Minibinder mutants against anaerobic ribonucleoside-triphosphate reductase-activating protein

The target was anaerobic ribonucleoside-triphosphate reductase-activating protein.

Target sequence: MRYAQIRKLDISNGEGIGIALFVQGCHFHCKNCFNQSTWNFDGGKPFTIDVKRHFLNLARNKYVSRVSILGGEPLAAENYLEVEQLCRGINKPIWLYTGYIFNEIPCKSILEFVDVIVDGQYIDSLKDFSLKFRGSSNQYIWKKDKDNHWYKEE

Starting binder: NAEDERTLYEILYMNALIAKKIKEGKYSPDDPALAEYLEGSIIISAKHALEQIRSIAASLKADVKSSSDESKAKFAELMKILAEIKQ

A model of the two together, with the target as the first chain:
């Protein structure tokens, strides 16, 4: 897969201080998306093994309390296998952002490796700048409890 | 390490300043001048960003005591701007 950006000390895309991976490529192309530069699957940079090792090392920083995966679409056919393999190597809570509705996520195996999902496409007519970690009121935060049961955070 | 601490305090300060300007109506979240801080983020809620920054700053108070004078000064700038911003 390819990636657009790695943000080393991220406070915007999850609770606490994190490391964020912005994957390249998105098939949803939501109107007025905030990350339009991440749409083209041929854009960005190759996510090589050396880049993956660097990302995993950044996640070990003592100030980092979670990892976020977003950008384009992490669960796109071009991305999801490498995203899942990356998640297997992360020993901190993982936040994954997807345009898929939670119950329609095609690669169910990812649910075993992530801790928080922010679901749903950005819908500009429903934008709400008061929301936590979301742009529009159709998007929800899903969390996994200690027994691995998913619930919608209201 | 001292460089990581200084960089973290600078990031928190700049995000607090941006959130302040959005809350004051001086910036739109889609403003091109904010591209460095908004590109690659799904959404910035100014209220939520400030709540996050306040929470993170509170958790760093102990670390700041053992920081360099430069890092302490950056943290003090952060705390001053957070005090100027109403909830």
């Amino acid at each position: 897969m390819r990636y657009a950006q790695i943000r080393k000390l991220d406070i915007s895309n999850g609770e606490g201080i994190g490391i964020a991976l912005f994957v390249q490529g998105c098939h949803f192309h939501c109107k007025n998306c905030f990350n339009q530069s991440t749409w083209n699957f041929d854009g960005g940079k190759p996510f090589t093994i050396d880049v993956k090792r660097h990302f995993l090392n950044l996640a070990r920083n003592k100030y980092v309390s979670r990892v976020s995966i977003l950008g384009g679409e992490p669960l796109a056919a071009e991305n999801y296998l490498e995203v899942e393999q990356l998640c297997r190597g992360i020993n901190k809570p993982i936040w994954l952002y997807t345009g898929y509705i939670f119950n329609e996520i095609p690669c169910k195996s990812i649910l075993e490796f992530v801790d928080v999902i922010v679901d749903g496409q950005y819908i500009d007519s429903l934008k709400d700048f008061s929301l936590k970690f979301r742009g529009s009121s159709n998007q929800y935060i899903w969390k996994k409890d200690k027994d691995n049961h998913w619930y919608k955070e209201e | 390490n001292a460089e990581d601490e200084r960089t973290l305090y600078e990031i928190l300060y700049m995000n607090a300043l941006i959130a302040k300007k959005i809350k004051e109506g001086k910036y739109s979240p889609d403003d091109p001048a904010l591209a460095e801080y908004l590109e690659g983020s799904i959404i910035i809620s100014a209220k939520h960003a400030l709540e996050q920054i306040r929470s993170i700053a509170a958790s760093l108070k102990a670390d700041v005591k053992s920081s360099s004078d430069e890092s302490k000064a950056k943290f003090a700038e952060l705390m001053k701007i957070l005090a100027e911003i109403k909830q």

Every structure here was predicted, and every binding outcome was computed from those models rather than measured.

The first mutant combined L12->M, Y37->L, H48->Q and Q52->R. Binder L12 had touched target I11, H48 had rested on target K132 and F133, and Q52 had hydrogen-bonded to the target backbone at I11, G14 and G16. Binder Y37 had no consistent partner. The swaps were predicted to impair binding. No reliable pose emerged, though arginine may have fitted poorly where glutamine's amide met the backbone.

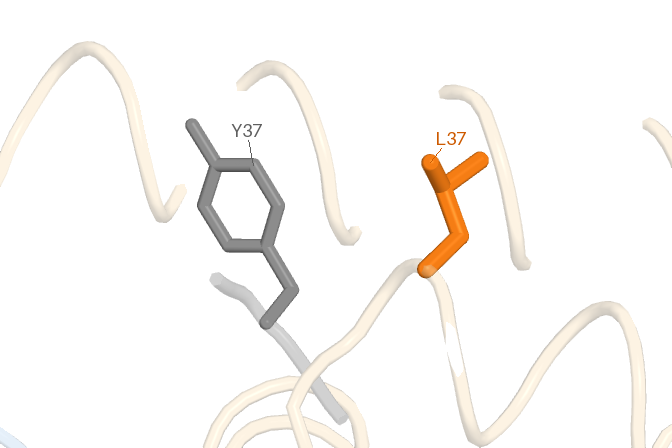
Y37->L overlaid on the earlier pose, old side chain gray and new orange, with no target residues (blue in other close-ups) near enough to draw. In every panel, a dashed line is a polar contact in that particular model; a bond that most other predictions lack is treated as absent in the text.

Next, H48->F and A49->Y replaced the histidine beside target K132 and F133 and an alanine without steady contacts. The pair was predicted to be neutral. Binder Y49 hydrogen-bonded to target S12, while F48 kept target K132 but lost F133, so gains and losses may have cancelled.

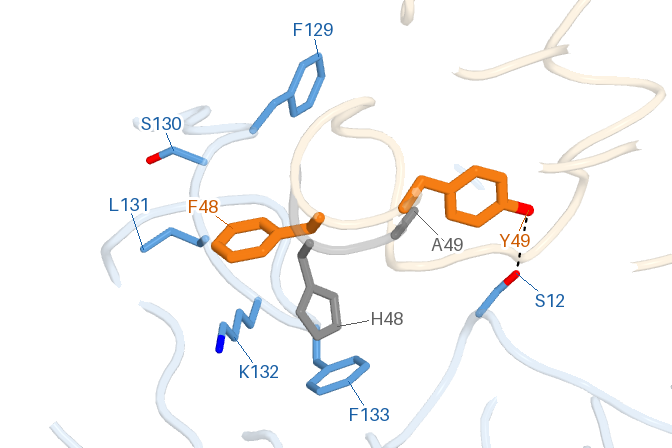
H48->F and A49->Y with target S12 and F129 through F133.

E39->V and Q52->E changed a loop residue whose backbone bonded to target R7, and the glutamine bonded to the target backbone. This mutant was far inferior by the score and could not be placed reliably. Glutamate lacks glutamine's hydrogen-bond donor and adds a charge, a plausible liability near backbone carbonyls.

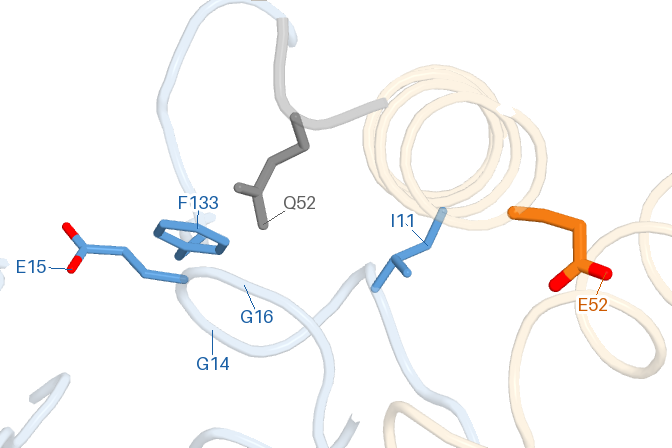
Q52->E overlaid on the earlier pose, with target I11, G14, E15, G16 and F133.

L38->M, S41->R and I43->L all fell in the binder loop, where L38 had no regular partner, S41 bonded to target R7 and I43 grazed target S12. Predicted binding was essentially unchanged. Binder R41 bonded to target S12 and L43 met target S12 and F133, perhaps only offsetting the lost bond.

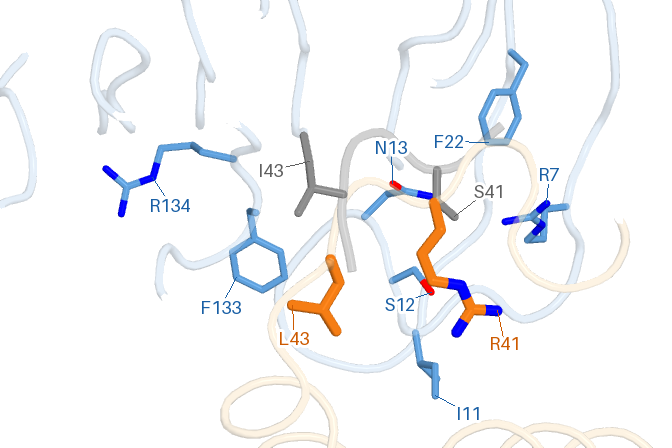
S41->R and I43->L near target R7, S12, N13 and F133.

E39->P, I42->T and I44->R followed. The binder's E39 backbone had bonded to target R7, while I42 and I44 only brushed target F34 and F129, respectively. Predicted to improve binding, this mutant replaced the starting design as the current lead. Binder P39 kept the backbone bond, T42 hydrogen-bonded with target S12, N13, Y97 and F133, and R44 lay against target F34 and F129. The new polar contacts, with proline's rigidity, may have anchored the loop.

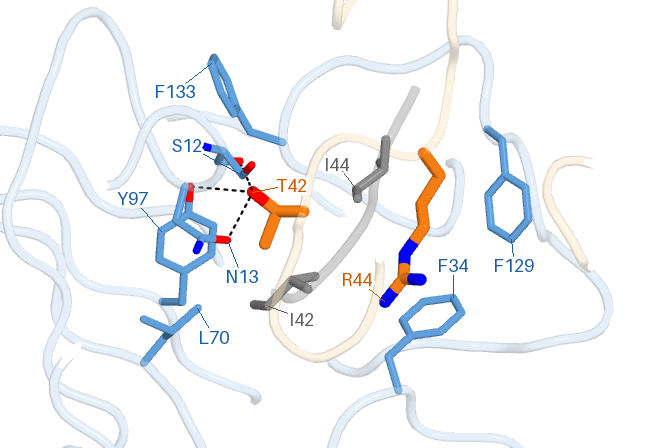
I42->T and I44->R among target S12, N13, F34, Y97, F129 and F133.

The next swaps were D4->T, I11->R, T42->V and I56->L. Binder D4 had bonded to target N61, T42 held the bonds just described, and both isoleucines touched target I11, with I56 also reaching target G16 and I17. The set was predicted to destabilize the complex severely, and no dependable pose remained. Losing threonine's hydroxyl and putting a charge against a hydrophobic patch were both possible causes.

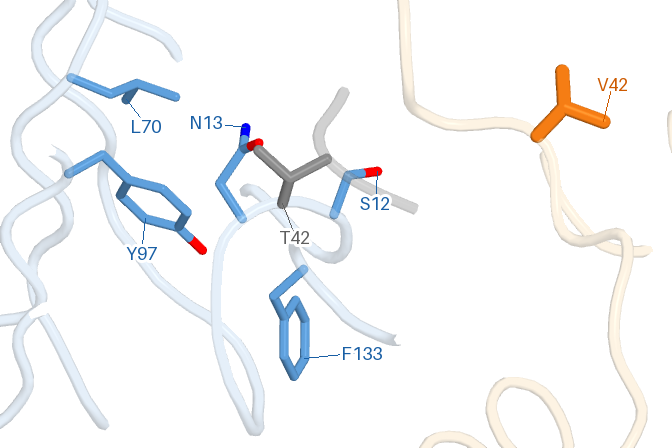
T42->V overlaid on the earlier pose, with target S12, N13, L70, Y97 and F133.

G40->F, L60->D and D63->V altered a glycine whose backbone bonded to target N13 and two helix 3 residues resting on target Y63. The result was predicted to be deleterious. Binder F40 merely skimmed the target, positions 5, 60 and 63 lost target Y63, and D4 lost target N61. Aspartate probably covered the tyrosine ring less well than leucine.

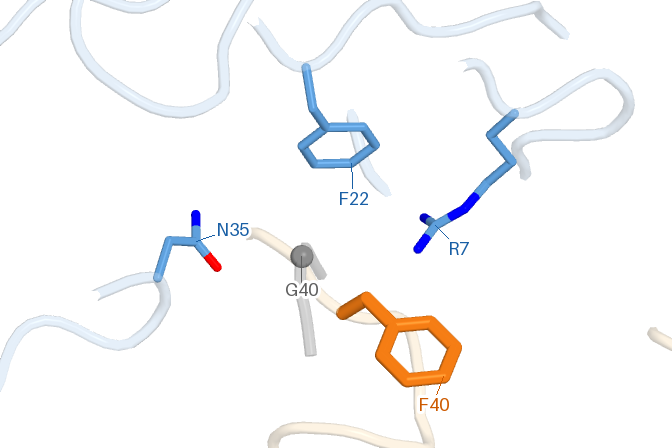
G40->F with target R7, F22 and N35.

T7->I, N15->F, S41->N and A49->Y came together. Binder T7 had touched target L9, N15 had touched target I11, S41 had grazed target S12 and N13, and A49 had no steady partner. The mutant was far superior by the score and became the current lead. In a shifted pose, binder I7 met target N61 and Y63, F15 covered target I11 and I17, and N41 brushed target F34 and N35. Binder Y49 lay against target I11 and S12, hydrogen-bonding to the serine. Greater hydrophobic burial likely helped, although no swap was isolated and Y49 had earlier belonged to a neutral pair.

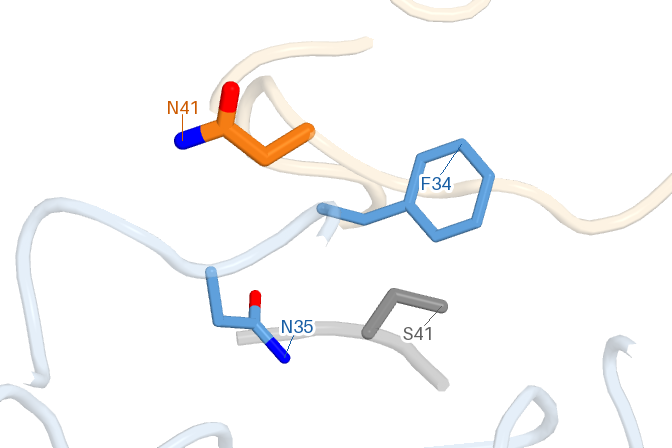
S41->N beside target F34 and N35, with the old binder overlaid on the new pose.

I43->L, K74->L and F75->Y changed a loop residue touching target F34 and F129 and two helix 4 residues outside the interface. The score hardly moved. Binder L43 kept both aromatic partners, suggesting that either aliphatic shape served, and helix 4 stayed uninvolved.

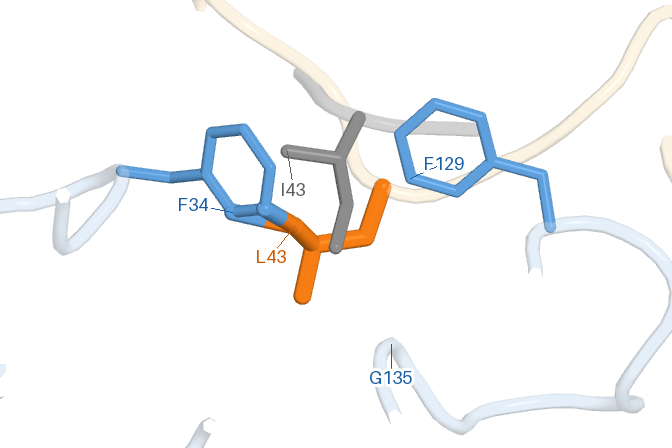
I43->L with target F34, F129 and G135.

Another mutant carried I7->T, R44->M and Q52->N. Binder I7 had contacted target N61 and Y63. Binder R44 had bonded to target S12 and N13, Q52 to the target backbone at I11 and G14, and both touched target F133. The swaps were predicted to impair binding greatly. The pose shifted, leaving binder T7 grazing target L9, M44 packing without hydrogen bonds, and N52 bonding only to target I11. Asparagine was perhaps too short to bridge that loop.

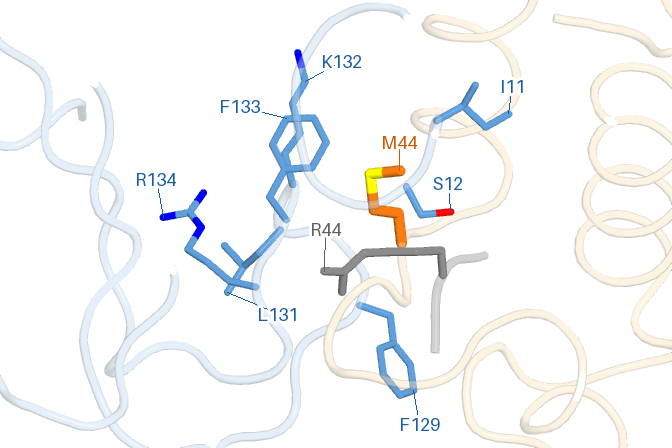
R44->M near target S12, K132 and F133.

In I11->L, Y49->N and E51->Q, the old isoleucine had touched target L9, I17 and Y63, the tyrosine target I11 and S12, and the glutamate, faintly, target K132. The combination was inferior by the score. Binder L11 and Q51 kept those contacts, while N49 retained the bond to target S12 but lost the packing. This suggested that the ring mattered beyond its hydrogen bond.

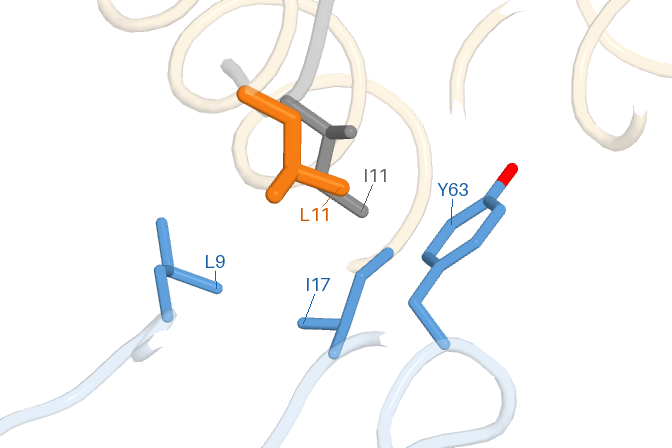
Binder I11->L with target L9, I17 and Y63.

L17->V and H48->F replaced a leucine without regular target contact and a histidine that bonded to the target I11 backbone and touched target F133. The pair was predicted to stabilize the complex and was carried forward in the current lead. Binder F48 settled against target S12 and F133, E51 gained a salt bridge to target K132, and V17 remained outside the interface. Aromatic packing may have suited this pose better than the starting one, where a pair including H48->F was neutral.

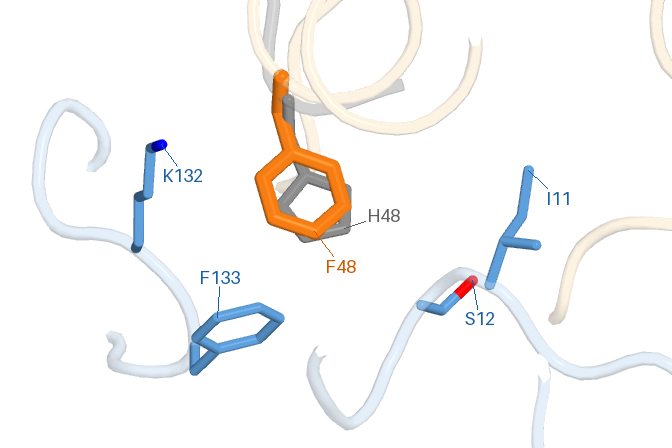
H48->F with target I11, S12, K132 and F133.

F48->H and Y49->A restored the starting residues in place of the rings covering target I11, S12 and F133. This was predicted to be strongly deleterious. The binder shifted, H48 turned to target S130 through K132, A49 had no lasting contact, and I7 lost target N61 and Y63. Though neutral when first tried, the aromatic pair now appeared to hold the pose.

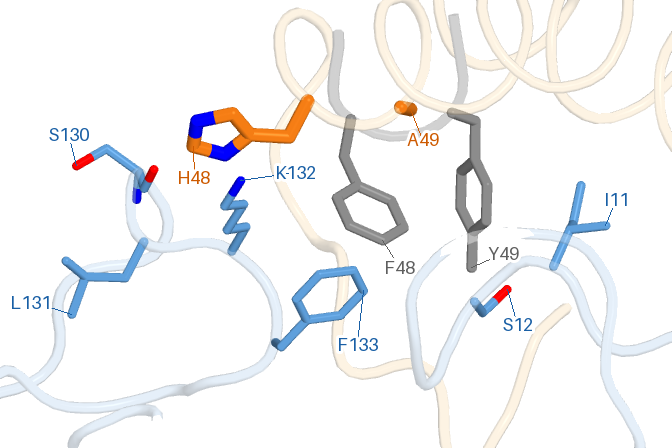
F48->H and Y49->A with target I11, S12 and S130 through F133.

I11->M, F15->L and Y49->S came next. Binder I11 had touched target L9, I17 and Y63, F15 target I11, and Y49 target I11 and S12. The mutant scored far below the current lead. Binder M11 kept its partners, but L15 scarcely reached target I11, S49 had no steady contact, and I43 lost target F34 and F129. The smaller side chains probably left target I11 poorly covered.

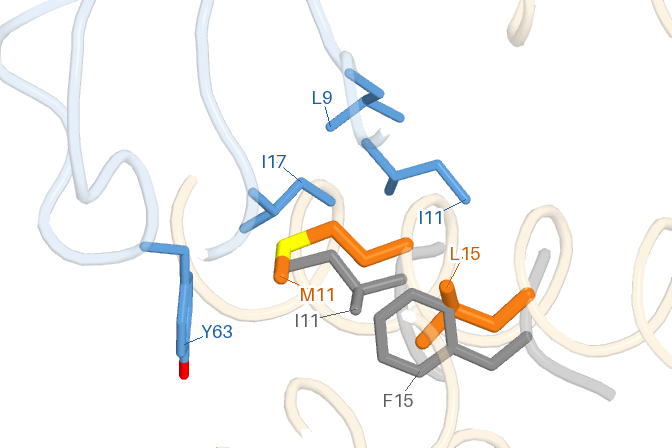
Binder I11->M and F15->L with target L9, I11, I17 and Y63.

I7->V, M14->Y, P39->N and F48->N were made together. Binder I7 had touched target N61 and Y63, M14 target L9, P39 target R7 and S12, and F48 target S12 and F133. The complex was predicted to be greatly destabilized. Binder V7 kept its partners, Y14 only brushed target L9 and I11, and N39 made a backbone bond to target R7. Binder N48 moved to target S130 and K132. Lost packing at positions 14, 39 and 48 likely outweighed the new hydrogen bonds.

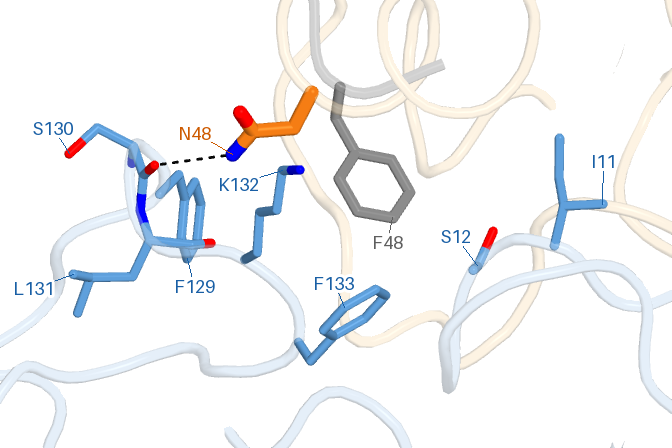
F48->N with target I11, S12 and F129 through F133.

The best design, far superior to the start by the score, carried T7->I, N15->F, L17->V, E39->P, S41->N, I42->T, I44->R, H48->F and A49->Y.

Final binder: NAEDERILYEILYMFAVIAKKIKEGKYSPDDPALAEYLPGNTIRSAKFYLEQIRSIAASLKADVKSSSDESKAKFAELMKILAEIKQ

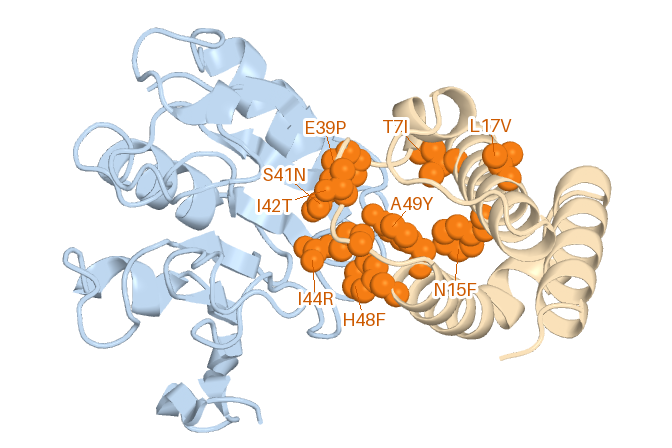
The final complex, target pale blue and binder pale orange, with side chains that differ from the start as orange spheres.

The predictions favored hydrophobic cover over target L9, I11, I17 and Y63, supplied by binder I7, L8, I11, M14, F15, I56 and L60. Around target I11, S12 and F133, they favored aromatic rings at binder 48 and 49, once the loop and helix 1 had changed. They also favored glutamine at 52 for bonding to the target backbone. In the binder loop, the preferred combination included P39, an aliphatic residue at 43 against target F34 and F129, and a hydrogen-bonding R44. Acidic binder E51 and D63 paired with target K132 and K62.

Mutants that shrank the rings at 15, 48 or 49, replaced Q52, or put a charge at binder 11 or 60 were all disfavored. Each carried several swaps, so these cautions about single positions remained inferences.